# A helical minibinder against a bacterial M15A peptidase

The surface this binder covers is a patch of phenylalanine and methionine side chains on short helices, bordered by loops bearing charged residues. It belongs to a bacterial Peptidase M15A C-terminal domain-containing protein. The structures are models, and every effect on binding is a computed judgment of the predicted interface, not a measurement.

Target sequence: MTMREFYKPKHFLTRELVDKETFATFGESALMFFDVRLLKTIDGIREHFNKPITINNWHVGGPYDSRGLRRPADKTGADYSQHRFGRAVDFNVREMSADEVRKYIIAHQNEFPFNEICAMELDVSWVHIDFRNISHNGIYLFKG

Starting binder: MSIAELRLELEAEFKEILELLRNVPEYRPYAAIIVEQFEEYGNSDDKELLEENRNRLREFIEILKEKLRR

Predicted complex (target, then binder):
């Protein structure tokens, strides 16, 4: 099988972005299921903060398998969650609280790498960003 | 390739995916993800974004064809 070239994150393994079954089925090609803005943004966030970022960690025995793409059968979250369409990512930046990261993103939302973020969840212990198709000035802030 | 030509190619690739999915129904839920991406990119004037989405559709087409050969 010939893999076509499309954006590949510099700072994240594909298995950090998808669940175990999706990775077993599609391998590196699973990147095709993501909005390219998400991939470029999370890479840029990693470069900007220059700190380890935790998304999924199932591949090293951790509990996280739903912070990136959620497969169709996954019951986590809302039925029409942006995670199910490759347009959301949940993450933590080492040594920073989620609230600290959110405040930074809001203050710098018109600058790379934050300038394509469409929505962000408030009041949770992780940072959720997504690229939902809405018309809104600035990042749409919401509570779960 | 022009933006207009890219949009026509994307539409053709989308139609090919629909045809292939008739014989690979187990991949229909994954195709829904691709459809969401196509809907976003189909209205874009960003050539790089259109090319990226075209490459994603081409990859999915190849995966469907490979599944059918088994």
């Amino acid at each position: 099988m010939t893999m076509r070239e499309f954006y590949k994150p510099k700072h994240f393994l594909t298995r950090e972005l998808v669940d175990k079954e999706t990775f077993a089925t599609f391998g590196e090609s699973a990147l095709m299921f993501f909005d390219v803005r998400l991939l470029k943004t999370i890479d840029g966030i990693r470069e900007h903060f220059n700190k380890p970022i935790t998304i999924n960690n199932w591949h090293v025995g951790g509990p996280y398998d739903s912070r990136g793409l959620r497969r169709p059968a996954d019951k986590t979250g809302a039925d029409y969650s942006q995670h199910r369409f490759g347009r959301a990512v949940d993450f933590n930046v080492r040594e920073m609280s989620a609230d600290e990261v959110r405040k930074y993103i809001i203050a710098h939302q018109n600058e790379f790498p934050f300038n394509e973020i469409c929505a962000m969840e408030l009041d949770v212990s992780w940072v959720h960003i997504d690229f939902r198709n809405i018309s809104h000035n600035g990042i749409y802030l919401f509570k779960g | 390739m022009s933006i207009a030509e890219l949009r026509l190619e994307l539409e053709a690739e989308f139609k090919e995916i629909l045809e292939l999915l008739r014989n690979v129904p187990e991949y229909r839920p994954y195709a829904a993800i691709i459809v969401e991406q196509f809907e976003e990119y189909g209205n874009s004037d960003d050539k790089e974004l259109l090319e990226e989405n075209r490459n994603r559709l081409r990859e999915f087409i190849e995966i469907l064809k490979e599944k059918l050969r088994r």

The 70-residue binder faces the target with its second and third helices. Each candidate mutates the reference, the best binder so far, and is compared with it.

## E48D

Q: Binder Glu48, in helix 3, only grazes target Lys40. What does shortening it do?

A: The calculation is indifferent, so the reference stays. Asp48 makes no lasting contact, suggesting that this peripheral charge contributes little.

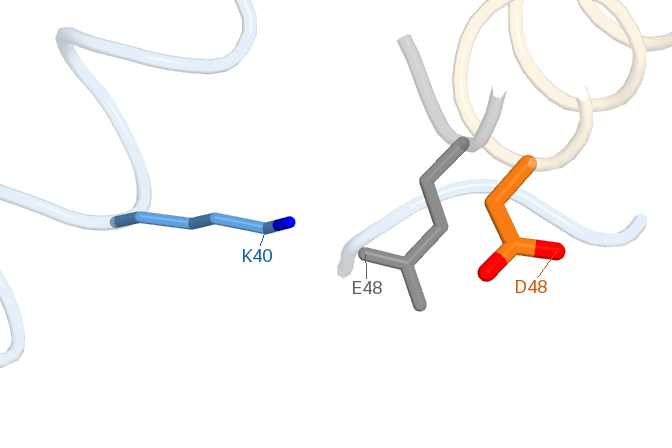
E48D beside target Lys40, with the old side chain gray, the new one orange and target residues blue, as in all close-ups. Each close-up shows one of several predicted models, with close polar atoms joined by dashes; only those that persist from model to model count as bonds in the text.

## Y27S+F60V

Q: Tyr27 in helix 2 rests on target Thr25 and Phe26, and Phe60 in helix 3 on target Met32 and Phe33. What if both shrink?

A: The pair is disfavored by the calculation, and no reliable pose emerges. Lost aromatic packing is a plausible cause, though neither mutation is isolated.

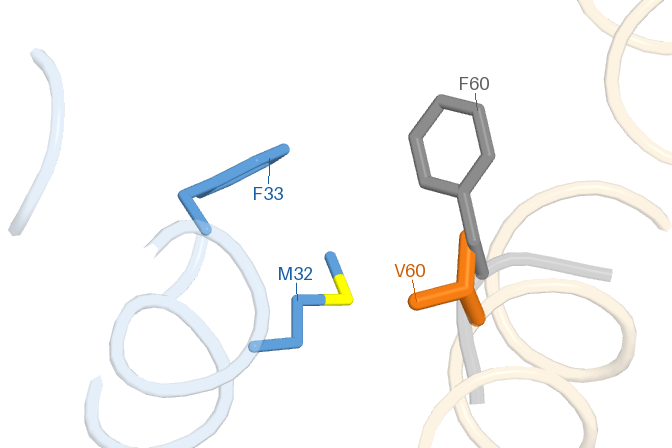
F60V, overlaid on the reference pose, with target Met32 and Phe33.

## L21V+E40R

Q: Leu21 in helix 1 has no regular target contact, while Glu40 in helix 2 forms salt bridges with target Arg37 and Arg87. What follows from trimming one and reversing the other's charge?

A: The calculation strongly favors this candidate, which becomes the reference. Val21 stays off the interface. Arg40 pairs with target Asp35, hydrogen-bonds to the backbone of Phe131 and Arg132, and lies against Asn133. Binder Tyr41 also gains a hydrogen bond to target Arg37. These contacts may outweigh repulsion from the target's arginines, but Val21 could share the credit.

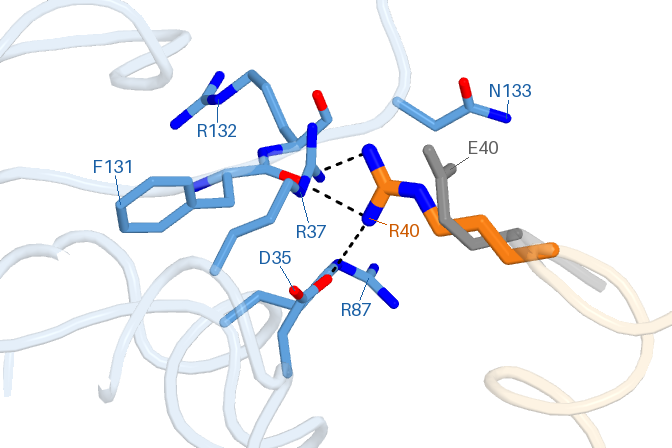
E40R among target Asp35, Arg37, Arg87, Phe131, Arg132 and Asn133.

## P29F+F60Y

Q: Pro29 in helix 2 touches target Pro72, and Phe60 covers target Met32 and Phe33. How do larger side chains fare?

A: They are heavily disfavored. Phe29 reaches target Arg71 and Arg84, and Tyr60 adds target Phe26, but the binder shifts and its Ile33 and Glu36 leave target Phe85. The added bulk may displace existing packing.

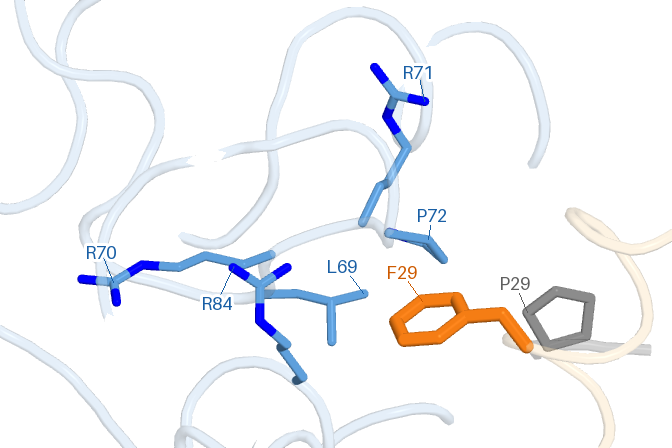
P29F near target Arg71, Pro72 and Arg84.

## R56H

Q: Arg56 in helix 3 lies against target Phe6 and Met32 and hydrogen-bonds to the backbone of Met32 and Phe34. What does histidine do here?

A: It is favored by the calculation and joins L21V+E40R in the reference. His56 keeps the packing and the bond to Met32, losing the one to Phe34. A compact, mostly neutral ring may suit this nonpolar spot better than a flexible cation, although the contacts alone do not explain the gain.

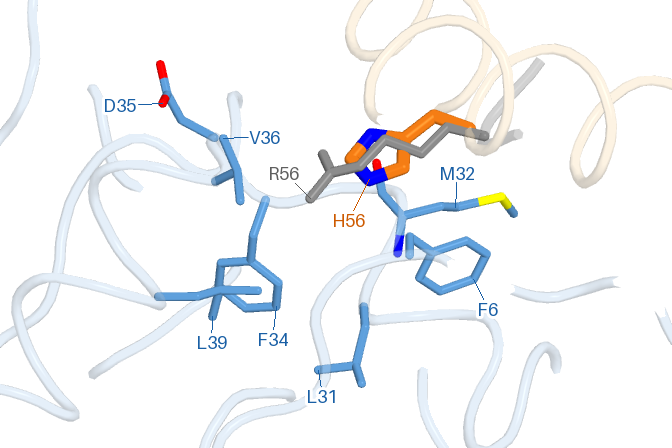
R56H with target Phe6, Met32 and Phe34.

## Y30M

Q: Tyr30 in helix 2 nestles against target Phe26, Phe33 and Pro72. What happens with methionine?

A: The calculation disfavors it by a wide margin. Met30 touches target Phe33, Leu69 and Pro72 but loses Phe26, and the pose moves. A flexible chain probably cannot fill the space as tyrosine's flat ring does.

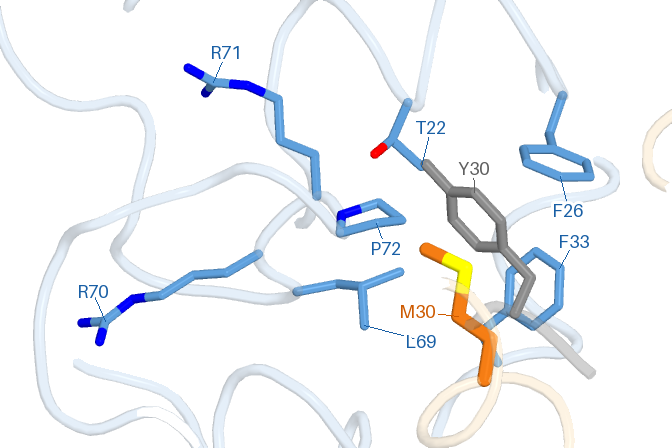
Y30M among target Phe26, Phe33, Leu69 and Pro72.

## A4E+Y27W

Q: Ala4 in helix 1 sits off the interface, and Tyr27 leans on target Thr25 and Phe26. What do an acid and a larger ring bring?

A: Together they are strongly disfavored. Glu4 finds no partner, and Trp27 keeps tyrosine's neighbors. Farther away, binder Arg40 leaves target Asn133, and binder Tyr41 loses its bond to target Arg37. The local contacts offer no clear explanation.

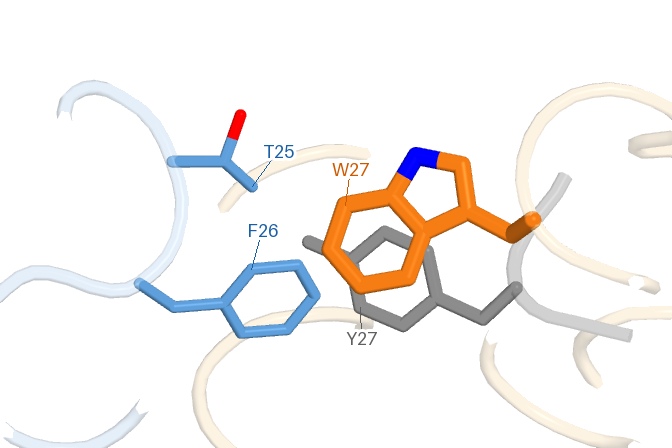
Y27W from A4E+Y27W, with target Thr25 and Phe26.

## Q37N+F60T

Q: Gln37 in helix 2 hydrogen-bonds to the target backbone at Met32 and Phe34, while Phe60 rests on target Met32 and Phe33. What about smaller polar residues at both?

A: The calculation weighs heavily against them, and the binder's placement becomes uncertain. Asparagine may fall short of the backbone, and threonine offers little nonpolar surface. Either could be responsible.

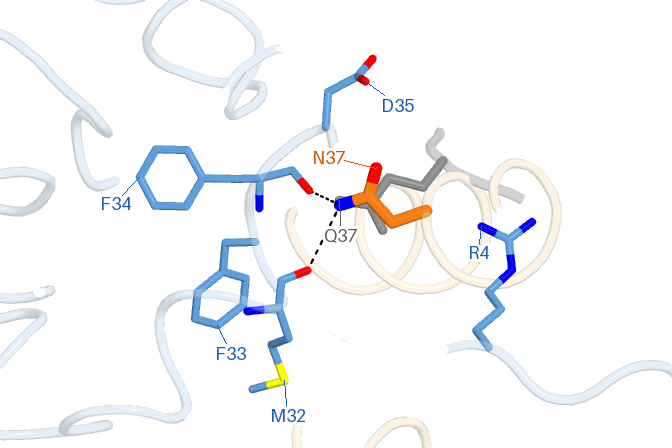
Q37N beside target Met32, Phe33 and Phe34.

## Y27W

Q: What if Tyr27, against target Thr25 and Phe26, becomes tryptophan with no other mutation?

A: This is sharply disfavored. Trp27 touches the same residues, but the binder shifts, Gln37 trades its backbone bond from target Phe34 to Phe33, and Arg40 leaves target Asn133. In this setting, the larger ring seems to be accommodated at a cost elsewhere.

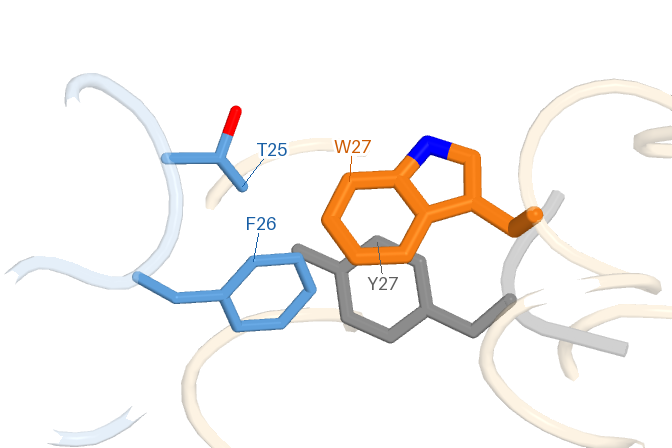
Y27W with target Thr25 and Phe26.

## Y30W+F60L

Q: Tyr30 contacts target Phe26, Phe33 and Pro72, and Phe60 contacts target Met32 and Phe33. What if the first grows and the second shrinks?

A: The calculation strongly disfavors the exchange and yields no dependable pose. Both residues remain hydrophobic, so shape probably matters at one or both sites.

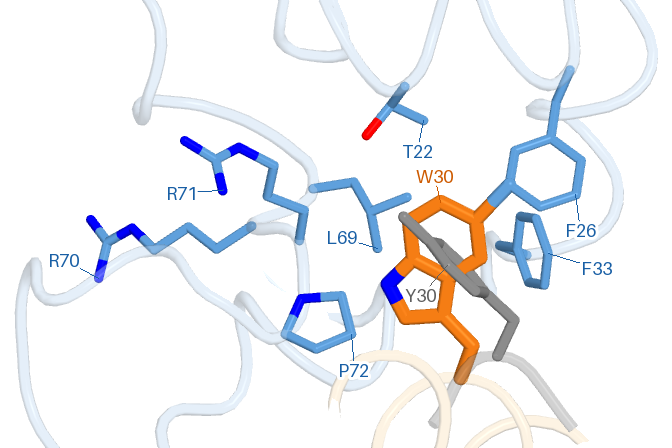
Y30W near target Phe26, Phe33 and Pro72.

## Q37V

Q: Gln37 bonds to the target backbone at Met32 and Phe34. How does valine compare?

A: It is greatly disfavored, with no trustworthy placement. Valine's side chain cannot hydrogen-bond and is shorter, as is asparagine's. The site therefore seems to need both polarity and reach.

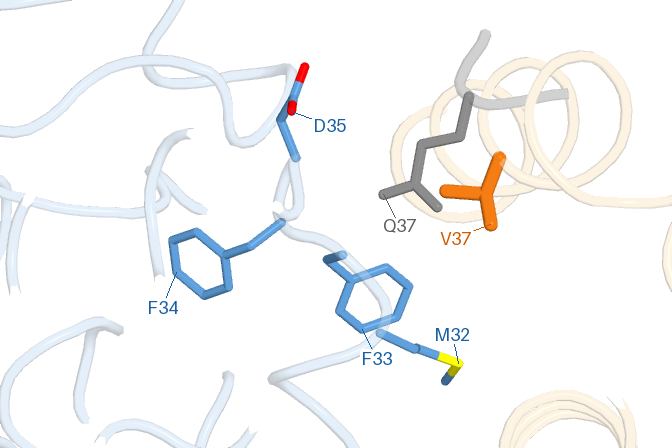
Q37V beside target Met32, Phe33 and Phe34.

## Y27G

Q: Tyr27 covers target Thr25 and Phe26. What happens when its side chain is removed?

A: The calculation strongly disfavors glycine. Gly27 makes no stable contact, and binder Gln37 loses its bond to target Phe34. The ring likely helps seat helix 2, which glycine may also loosen.

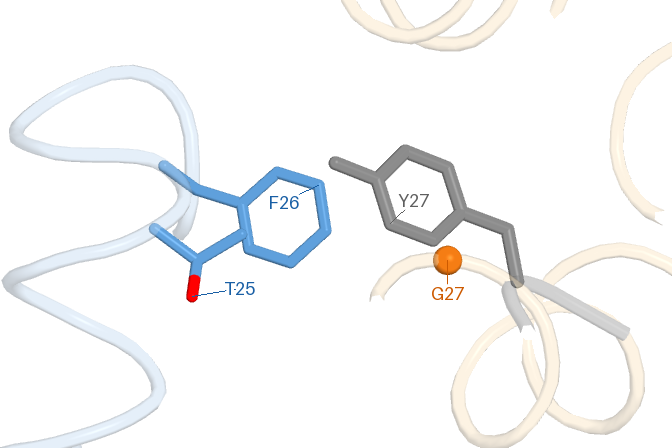
Y27G with target Thr25 and Phe26.

## Y27W+P29G

Q: Tyr27 lies on target Thr25 and Phe26, and Pro29 on target Pro72. What comes of tryptophan and glycine together?

A: The calculation rates them about level with the reference, which is retained. Trp27 keeps tyrosine's partners, Gly29 only brushes target Pro72, and binder Tyr30 adds target Thr22. Since Y27W alone is costly, glycine appears to compensate, perhaps by giving the helix room to adjust.

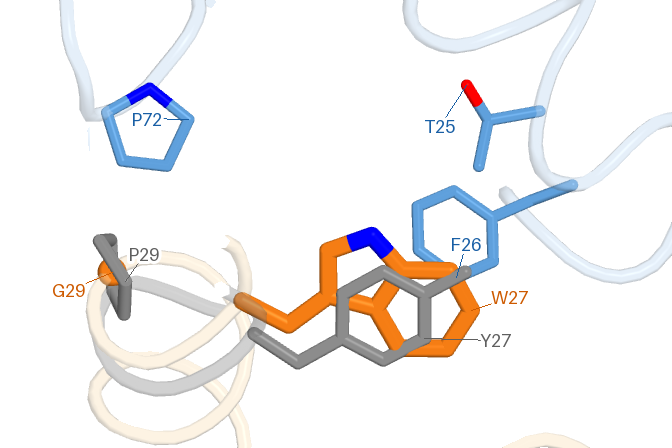
Y27W+P29G with target Thr25, Phe26 and Pro72.

## H56L

Q: His56 touches target Phe6 and Met32 and bonds to the Met32 backbone. What does leucine offer?

A: It is markedly disfavored, by a large margin. Leu56 retains only the packing on Met32. Arginine and histidine both reach Phe6 and donate a hydrogen bond, so hydrophobicity alone appears insufficient.

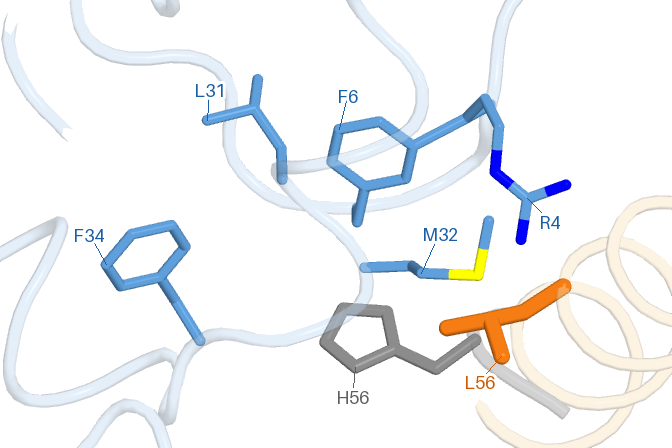
H56L near target Phe6, Met32 and Phe34.

## Y27E+R40K

Q: Tyr27 meets target Thr25 and Phe26, while Arg40 now rests on target Asn133, close to target Arg37. How do glutamate and lysine fare in their places?

A: The calculation comes down hard against the pair, leaving the pose unresolved. Glutamate puts a charge beside a nonpolar ring, and lysine lacks arginine's flat head group. Their effects cannot be separated.

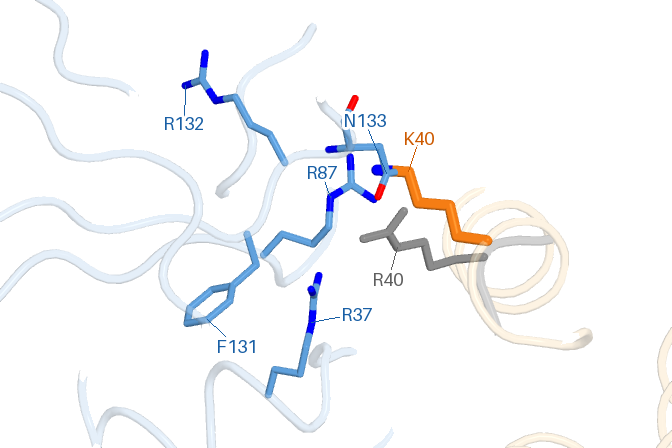
R40K, overlaid on the reference pose, near target Arg37, Arg87 and Asn133.

## H56A

Q: His56 sits against target Phe6 and Met32, bonding to the latter's backbone. What if it becomes alanine?

A: Alanine is strongly disfavored. Like leucine, it keeps only Met32 packing, and binder Tyr41 loses its hold on target Asp35 and Arg37. The missing hydrogen bond and Phe6 contact are again the likely causes.

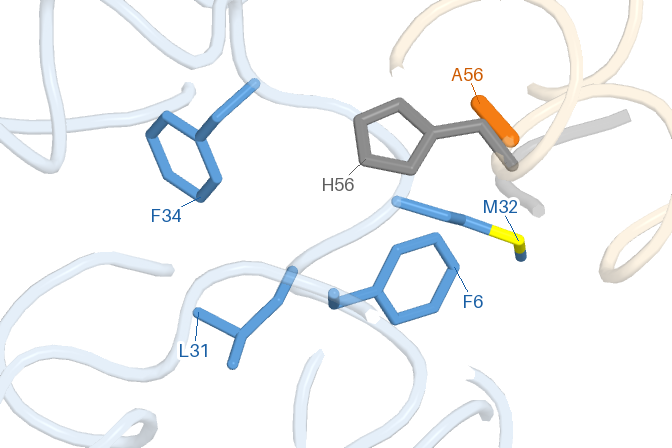
H56A near target Phe6, Met32 and Phe34.

## I33E

Q: Binder Ile33, in helix 2, is tucked against target Phe33 and Phe85. What does an acid do there?

A: The calculation heavily disfavors it and cannot place the binder reliably. Burying a carboxylate against aromatic rings would strip away its water with little in return.

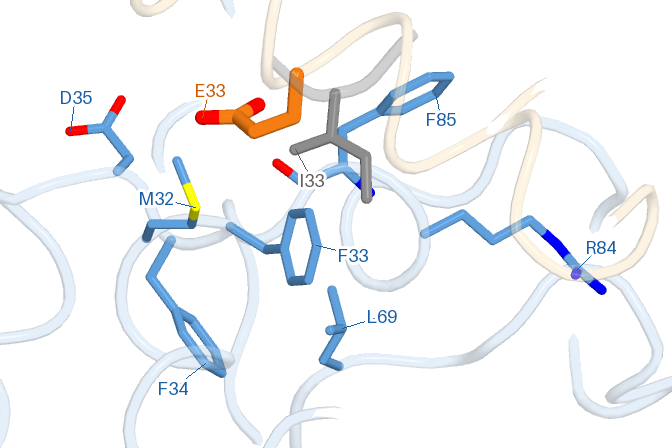
I33E among target Phe33, Leu69 and Phe85.

## F60M

Q: Phe60 lies across target Met32 and Phe33. What happens with methionine as the only mutation?

A: It is severely disfavored, and no convincing pose forms. This isolates position 60 and suggests that a rigid ring matters. Valine, threonine and leucine here also accompany uncertain poses, whereas tyrosine accompanies a shifted one, each with a second mutation.

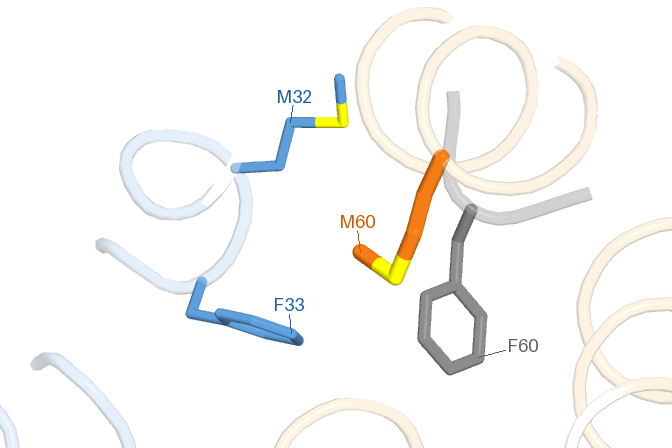
F60M with target Met32 and Phe33.

## E59D

Q: Glu59 in helix 3 forms a salt bridge with target Arg4, hydrogen-bonds to Ser29, and touches Phe6 and Met32. What does removing one methylene do?

A: The calculation strongly disfavors it. Asp59 has no lasting contact, the pose shifts, and binder Glu52 leaves target Tyr7 and Val36. The charge is unchanged, so reach is the probable issue.

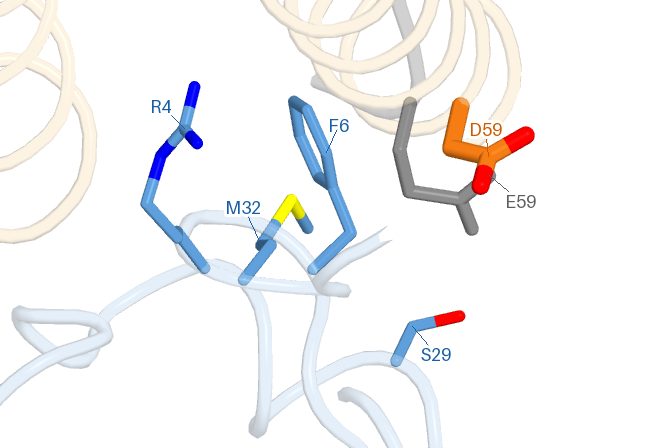
E59D with target Arg4, Phe6, Ser29 and Met32.

## The resulting binder

The best design carries L21V+E40R+R56H. The calculation strongly favors it over the start, and its interface is predicted with confidence.

Final binder: MSIAELRLELEAEFKEILELVRNVPEYRPYAAIIVEQFERYGNSDDKELLEENRNHLREFIEILKEKLRR

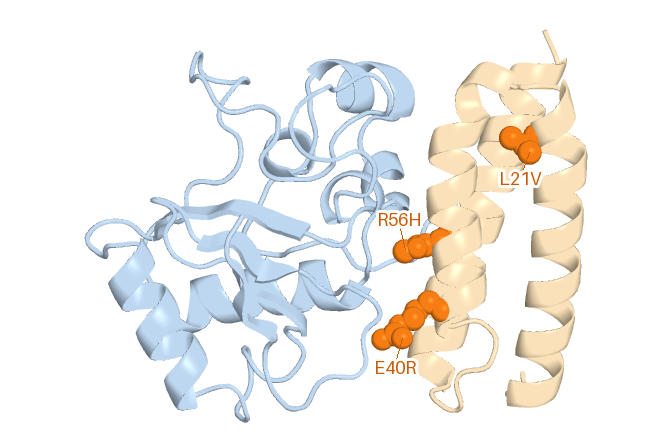
The final complex, with the target pale blue, the binder pale orange and side chains differing from the start as orange spheres.

## What this target wants

The predictions favor closely fitted nonpolar side chains over target Phe26, Met32, Phe33 and Phe85: binder Tyr27, Tyr30, Ile33 and Phe60. Binder Ile34 and Ile63 also pack there, though neither is varied.

Around that core, they favor polar groups with the right reach. Binder Gln37 and His56 bond to the target backbone near Met32, and Glu59 extends to target Arg4 and Ser29. Arginine at binder position 40, beside target Asn133, is favored in combination with Val21, despite nearby positive charge.

The predictions argue against removing the rings at binder positions 27, 30 and 60, placing an acid at 33, using side chains unable to hydrogen-bond at 37 or 56, and shortening 59. Extra bulk is no shortcut: tryptophan at 27 breaks even only alongside glycine at 29.